# Editing a minibinder against a Caudovirales tail fibre assembly protein

The target was a Caudovirales tail fibre assembly protein from Enterobacterales, possibly a single domain of it: MKHLKNLKQYTPEIPSLGLDVTYLRDENGNDWYEHQKEYSADTIKVAYDANGIICAFSHDVSMLWPFNLSVIEFSEEDTPKKLSNTGEWLFDGENIIPRQFSQTELEKQAQQDKDQLMVLATKVIAPLQDAKDLGIATEEELTKLKAWVIFRIQTNRVEVSAAPNITWPTYPNI

The starting design was a 63-residue minibinder: NKEKLSSEKKKYAKRLKILQEAYQQAVEILQKSDLDDSIKEYWRFFKDYLEKAMKYIKKKLQQ

The site centred on the target's nonpolar I53, C55, A56, M63, W65, F67 and L69, bordered by N85, T86 and the charged D49, D60 and R99. The binder's first helix lay against M63, its second ran across C55 and W65, and the connecting loop reached T86 and R99. All structures and outcomes described here were computed, and none was measured. Edits always refer to the binder.

## I29R + D34N + I39F + F45M

Predicted affinity was much lower for this mutant, which could not be placed reliably on the target. The binder's I39 had fitted against target I53, C55 and T86, where phenylalanine may have been too bulky, but any of the four edits could have contributed.

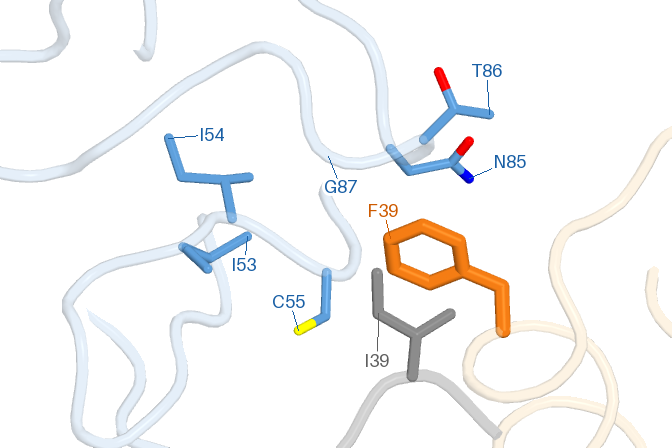
I39F is shown near target I53, C55 and T86, with the old side chain in gray, the new one in orange and target residues in blue. Dashes in these pictures mark polar contacts in a single prediction; the text follows the consensus of the predictions, so the two can differ.

## W43H + F45N

Predicted affinity was higher, and both edits were carried forward. The binder's W43 had hydrogen-bonded to the backbone of target C55; the smaller H43 bonded to the backbone of N85 instead, still resting against that residue. Binder N45 largely gave up the phenylalanine's contact with target W65 and F67, so that packing appeared dispensable. Neither edit was tested alone.

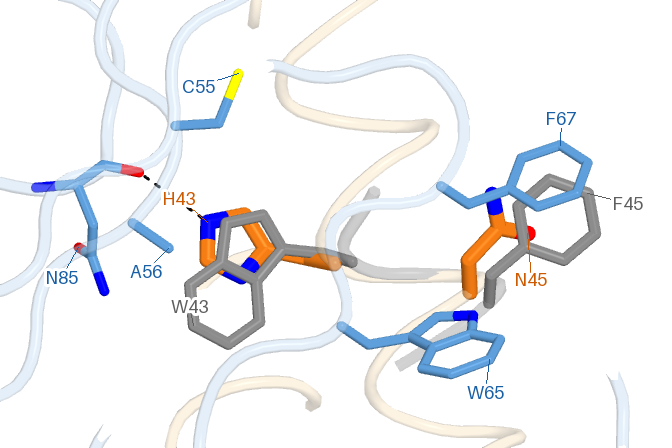
W43H + F45N is shown with target C55, W65, F67 and N85.

## I18V + D34N + D36N + Y42D

This mutant had much lower predicted affinity and no dependable binding position. The binder's D34 and D36 had formed salt bridges with target K108 and R99, which neutral asparagines cannot make. Y42D also replaced a ring lying on target C55, A56, W65 and L69 with a short, charged group, probably a poor match for that nonpolar surface.

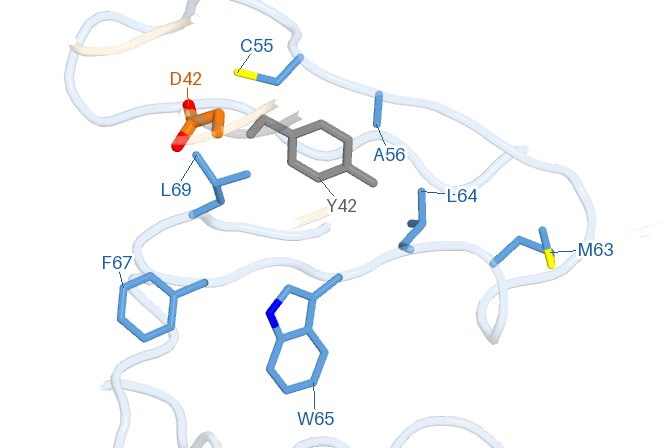
Y42D is overlaid on the earlier design's pose, near target C55, A56, W65 and L69.

## L35V + Y49H

Predicted affinity was lower than for the best design so far. Both new side chains kept the old partners, binder V35 on target T86 and binder H49 on target W65. Elsewhere, the binder's S38 lost its hydrogen bond to target D49, a possible cause that could not be traced to either edit.

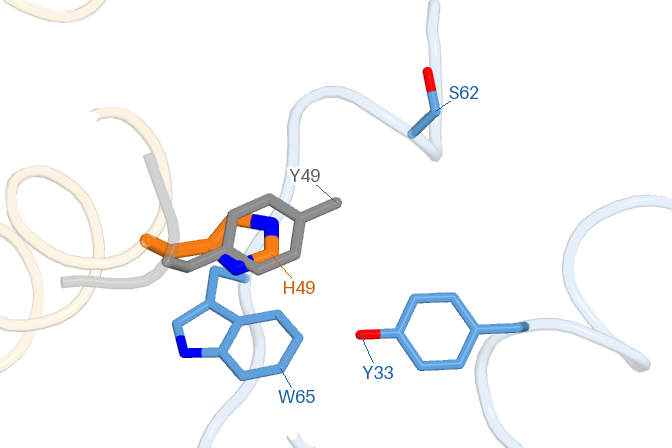
Y49H is shown with target Y33, S62 and W65.

## K32F + D34F + Y42R + Y49L

The mutant's predicted affinity was far lower, and it adopted a different pose. The binder's salt bridge to target K108 disappeared, and neither R42 nor L49 held on to the target. Both replaced tyrosines had lain against target W65, suggesting that rings suited this surface, although the loop edits clouded the comparison.

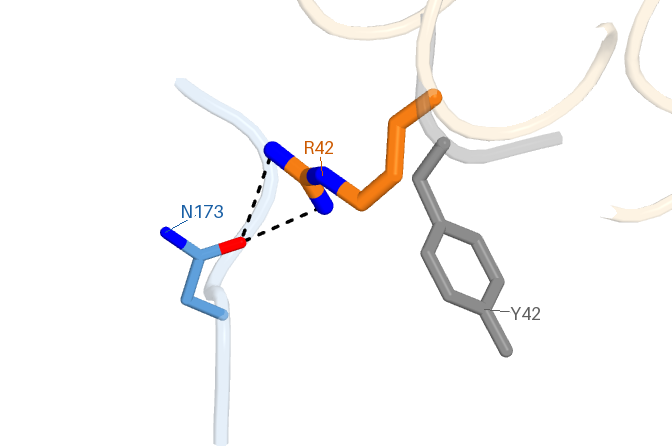
Y42R is shown near target N173, with the old binder overlaid on the new pose.

## R15T + A22E + I29Y + I39M

Here predicted affinity was much lower, with the binder sitting differently and no edited residue in lasting contact. The binder's R15 had formed a salt bridge with target D60 and a hydrogen bond with S62, and threonine lacks its charge and reach. The packing of binder I29 and I39 on target T86 also vanished.

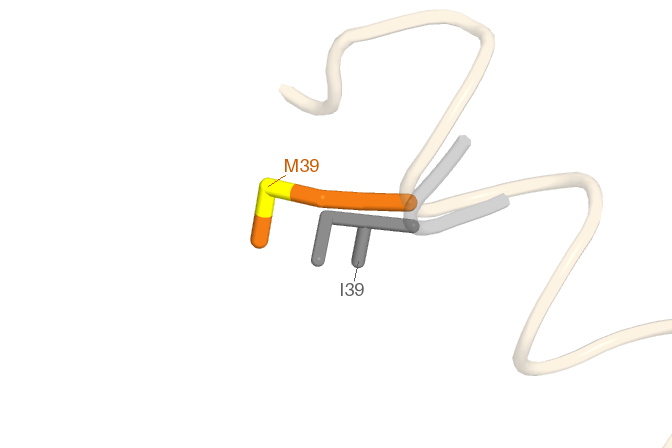
I39M is shown with the old binder overlaid on the new pose and no target residue near enough to draw.

## I39V + Y49H

Predicted affinity was essentially unchanged, so the edits were not kept. The shorter binder V39 retained target T86 but no longer reached I53, C55 or G87. Meanwhile, binder H43 gained a hydrogen bond to the target's C55 backbone, perhaps compensating. Since Y49H was tolerated here, L35V became the likelier cause of the drop seen with L35V + Y49H.

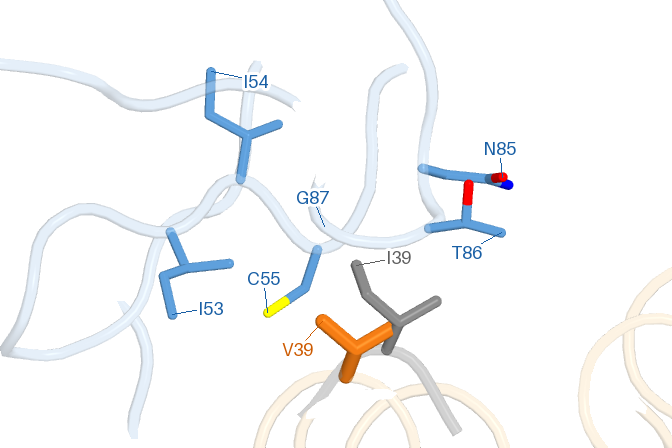
I39V is shown with target I53, C55, T86 and G87.

## R15A + I18N + S33A + D34A

A much lower predicted affinity came with a shifted pose. The alanines at binder positions 15 and 34 could not pair with target D60 and K108. Polar N18 left target M63, as did the binder's unedited L19. The first helix had thus lost both charged and nonpolar contacts, and their separate costs were unknown.

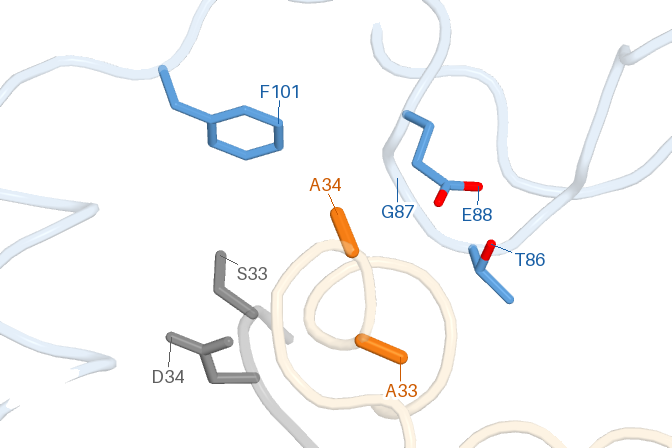
D34A + S33A is shown near target T86, E88 and F101, with the old binder overlaid on the new pose.

## D34N + I39V + Y42H + Y49H

Predicted affinity was higher, and this mutant became the best design so far. Binder N34 exchanged the salt bridge to target K108 for packing against Q109 and Q112. Binder H42 kept a ring on target C55, A56 and L69, while losing the tyrosine's packing and backbone hydrogen bond at W65. The binder's D36 also settled against target I53, and its H43 bonded to the C55 backbone.

Because I39V + Y49H had been neutral, the gain probably depended on D34N, Y42H or both.

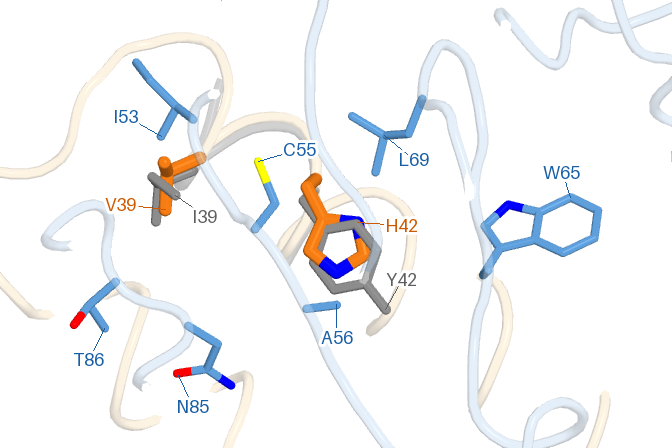
Y42H + I39V is shown with target C55, A56, L69 and T86.

## I18E + L19Y

These edits left predicted affinity about the same and were set aside. The binder's I18 and L19 had both rested on target M63. Glutamate only grazed it, but tyrosine maintained the packing, so one large side chain on the methionine may have sufficed.

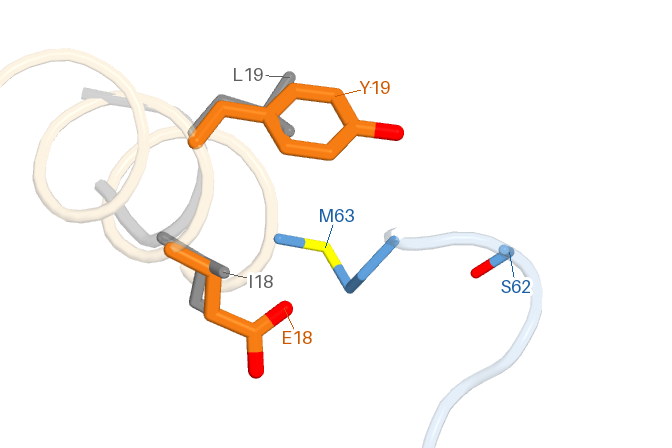
L19Y + I18E is shown with target S62 and M63.

## S33H + D36V + V39S + H49M

Predicted affinity was far lower, and the modelled placement was uncertain. D36V removed the charge that had paired with target R99, V39S reduced the side chain that had lain on target T86, and H49M removed the ring from target W65. Each was a plausible contributor.

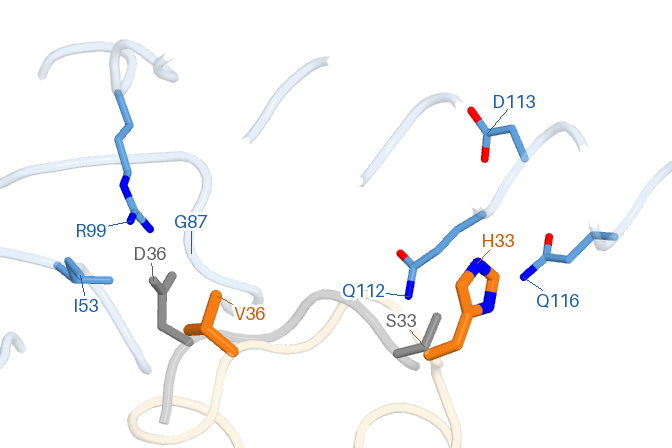
D36V + S33H is overlaid on the earlier design's pose, near target I53, R99 and Q112.

## R15E + L19V + S38A + V39E

This combination gave much lower predicted affinity and another pose, with all four positions disengaged. R15E reversed the charge that had faced target D60, probably turning attraction into repulsion. S38A removed the hydroxyl bonded to target D49, while V39E introduced charge where valine had packed on target T86.

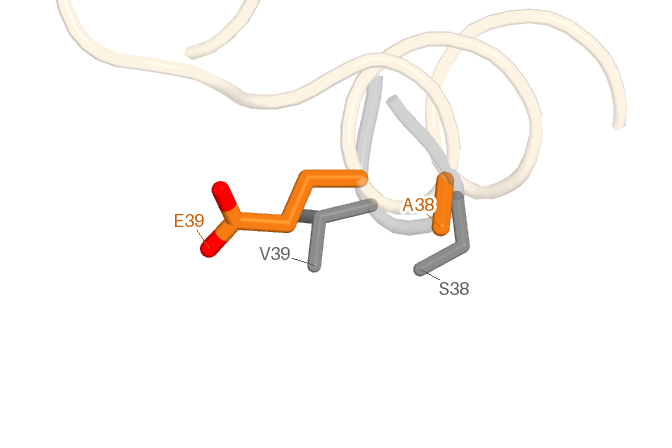
V39E + S38A is shown with the old binder overlaid on the new pose and no target residue within drawing range.

## E8M + S33N

Predicted affinity hardly moved, and neither edit was retained. Binder position 8 stayed clear of the target. Where the binder's S33 had only brushed target Q112, N33 hydrogen-bonded to D113 and Q116. Such bonds at an interface's edge may do little more than replace bonds to water.

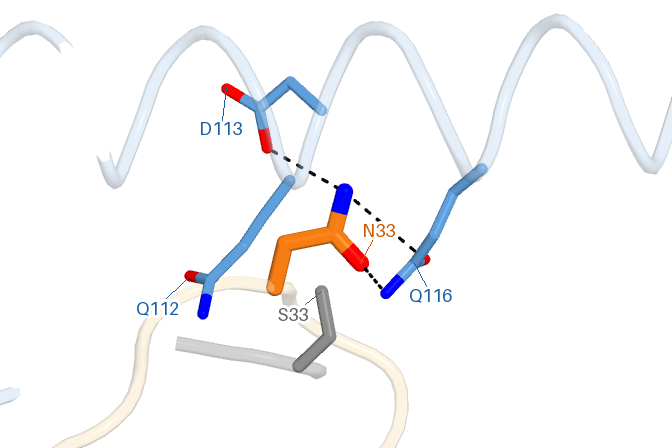
S33N is shown with target Q112, D113 and Q116.

## R15Q + N34S + L35M + H49N

The mutant's predicted affinity was much lower, even though binder M35 still lay on target T86 and N49 gained a hydrogen bond to the target's T22 backbone. Binder Q15 lost the arginine's links to target D60 and S62, and S34 made only glancing contacts. The binder's A22 and Q25 replaced I18 and L19 on target M63, suggesting that the first helix had slipped without its salt bridge.

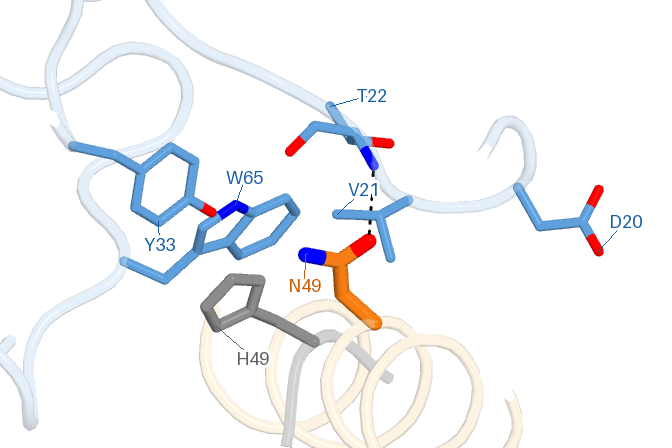
H49N is shown with target T22, Y33 and W65.

## S38K + A53M

Predicted affinity was lower with this pair. The binder's S38 had hydrogen-bonded to target D49, whereas lysine scarcely met it despite their opposite charges. Binder D36 also left target I53, and new contacts by binder S33 and K52 did not make up the difference. Binder position 53 stayed off the interface, so the likelier explanation was that lysine fitted less well than serine.

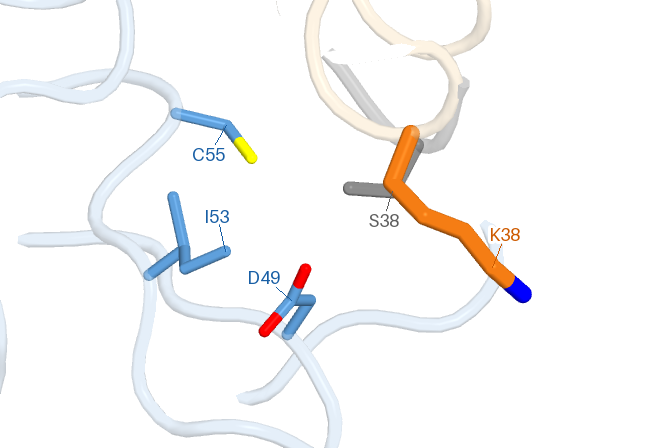
S38K is shown with target D49, I53 and C55.

## S33N + Q62A

No appreciable change in predicted affinity followed. Binder N33 hydrogen-bonded to target D113, Q116 and the backbone of Q112, while binder position 62 made no lasting contact before or after. Again the added bonds brought no evident benefit, and the edits were dropped.

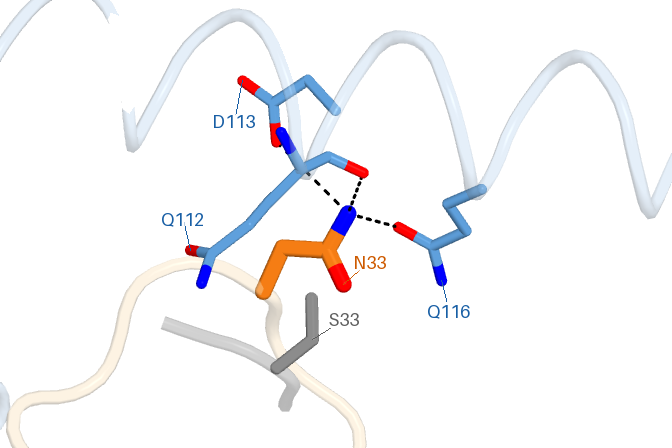
S33N is shown beside target Q112, D113 and Q116.

## The final design

The best design overall carried D34N + I39V + Y42H + W43H + F45N + Y49H. It had higher predicted affinity than the start and a confidently modelled interface.

Its sequence was: NKEKLSSEKKKYAKRLKILQEAYQQAVEILQKSNLDDSVKEHHRNFKDHLEKAMKYIKKKLQQ

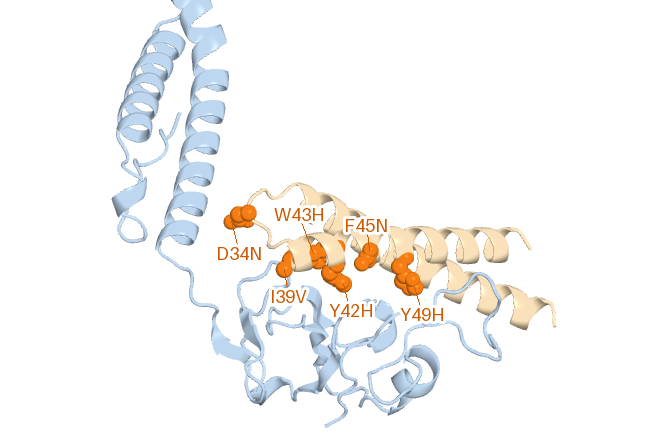
The final complex is shown with the target in pale blue, the binder in pale orange and side chains that differ from the start as orange spheres.

## What the target wants from a binder

The predictions favored polar anchors around a nonpolar centre: binder R15 at target D60 and S62, binder D36 at target R99, and a small hydroxyl, binder S38, at target D49. Every mutant that replaced one of these had lower predicted affinity, although each also carried other edits.

In the centre, the predictions favored rings: binder H42 on target C55, A56 and L69, H43 bonding to the C55 and N85 backbone, and H49 on W65. The binder's F46, on target M63 and W65, was never varied. Target M63 also accepted leucine or tyrosine at binder position 19, while T86 suited leucine at 35 and valine or isoleucine at 39.

The modelled results argued against removing the anchors, putting charge at binder positions 39 or 42, or enlarging 39, though that evidence came from combined edits. An acid at binder position 34 and a ring at 45 appeared unnecessary, and extra hydrogen bonds from position 33 added no predicted affinity.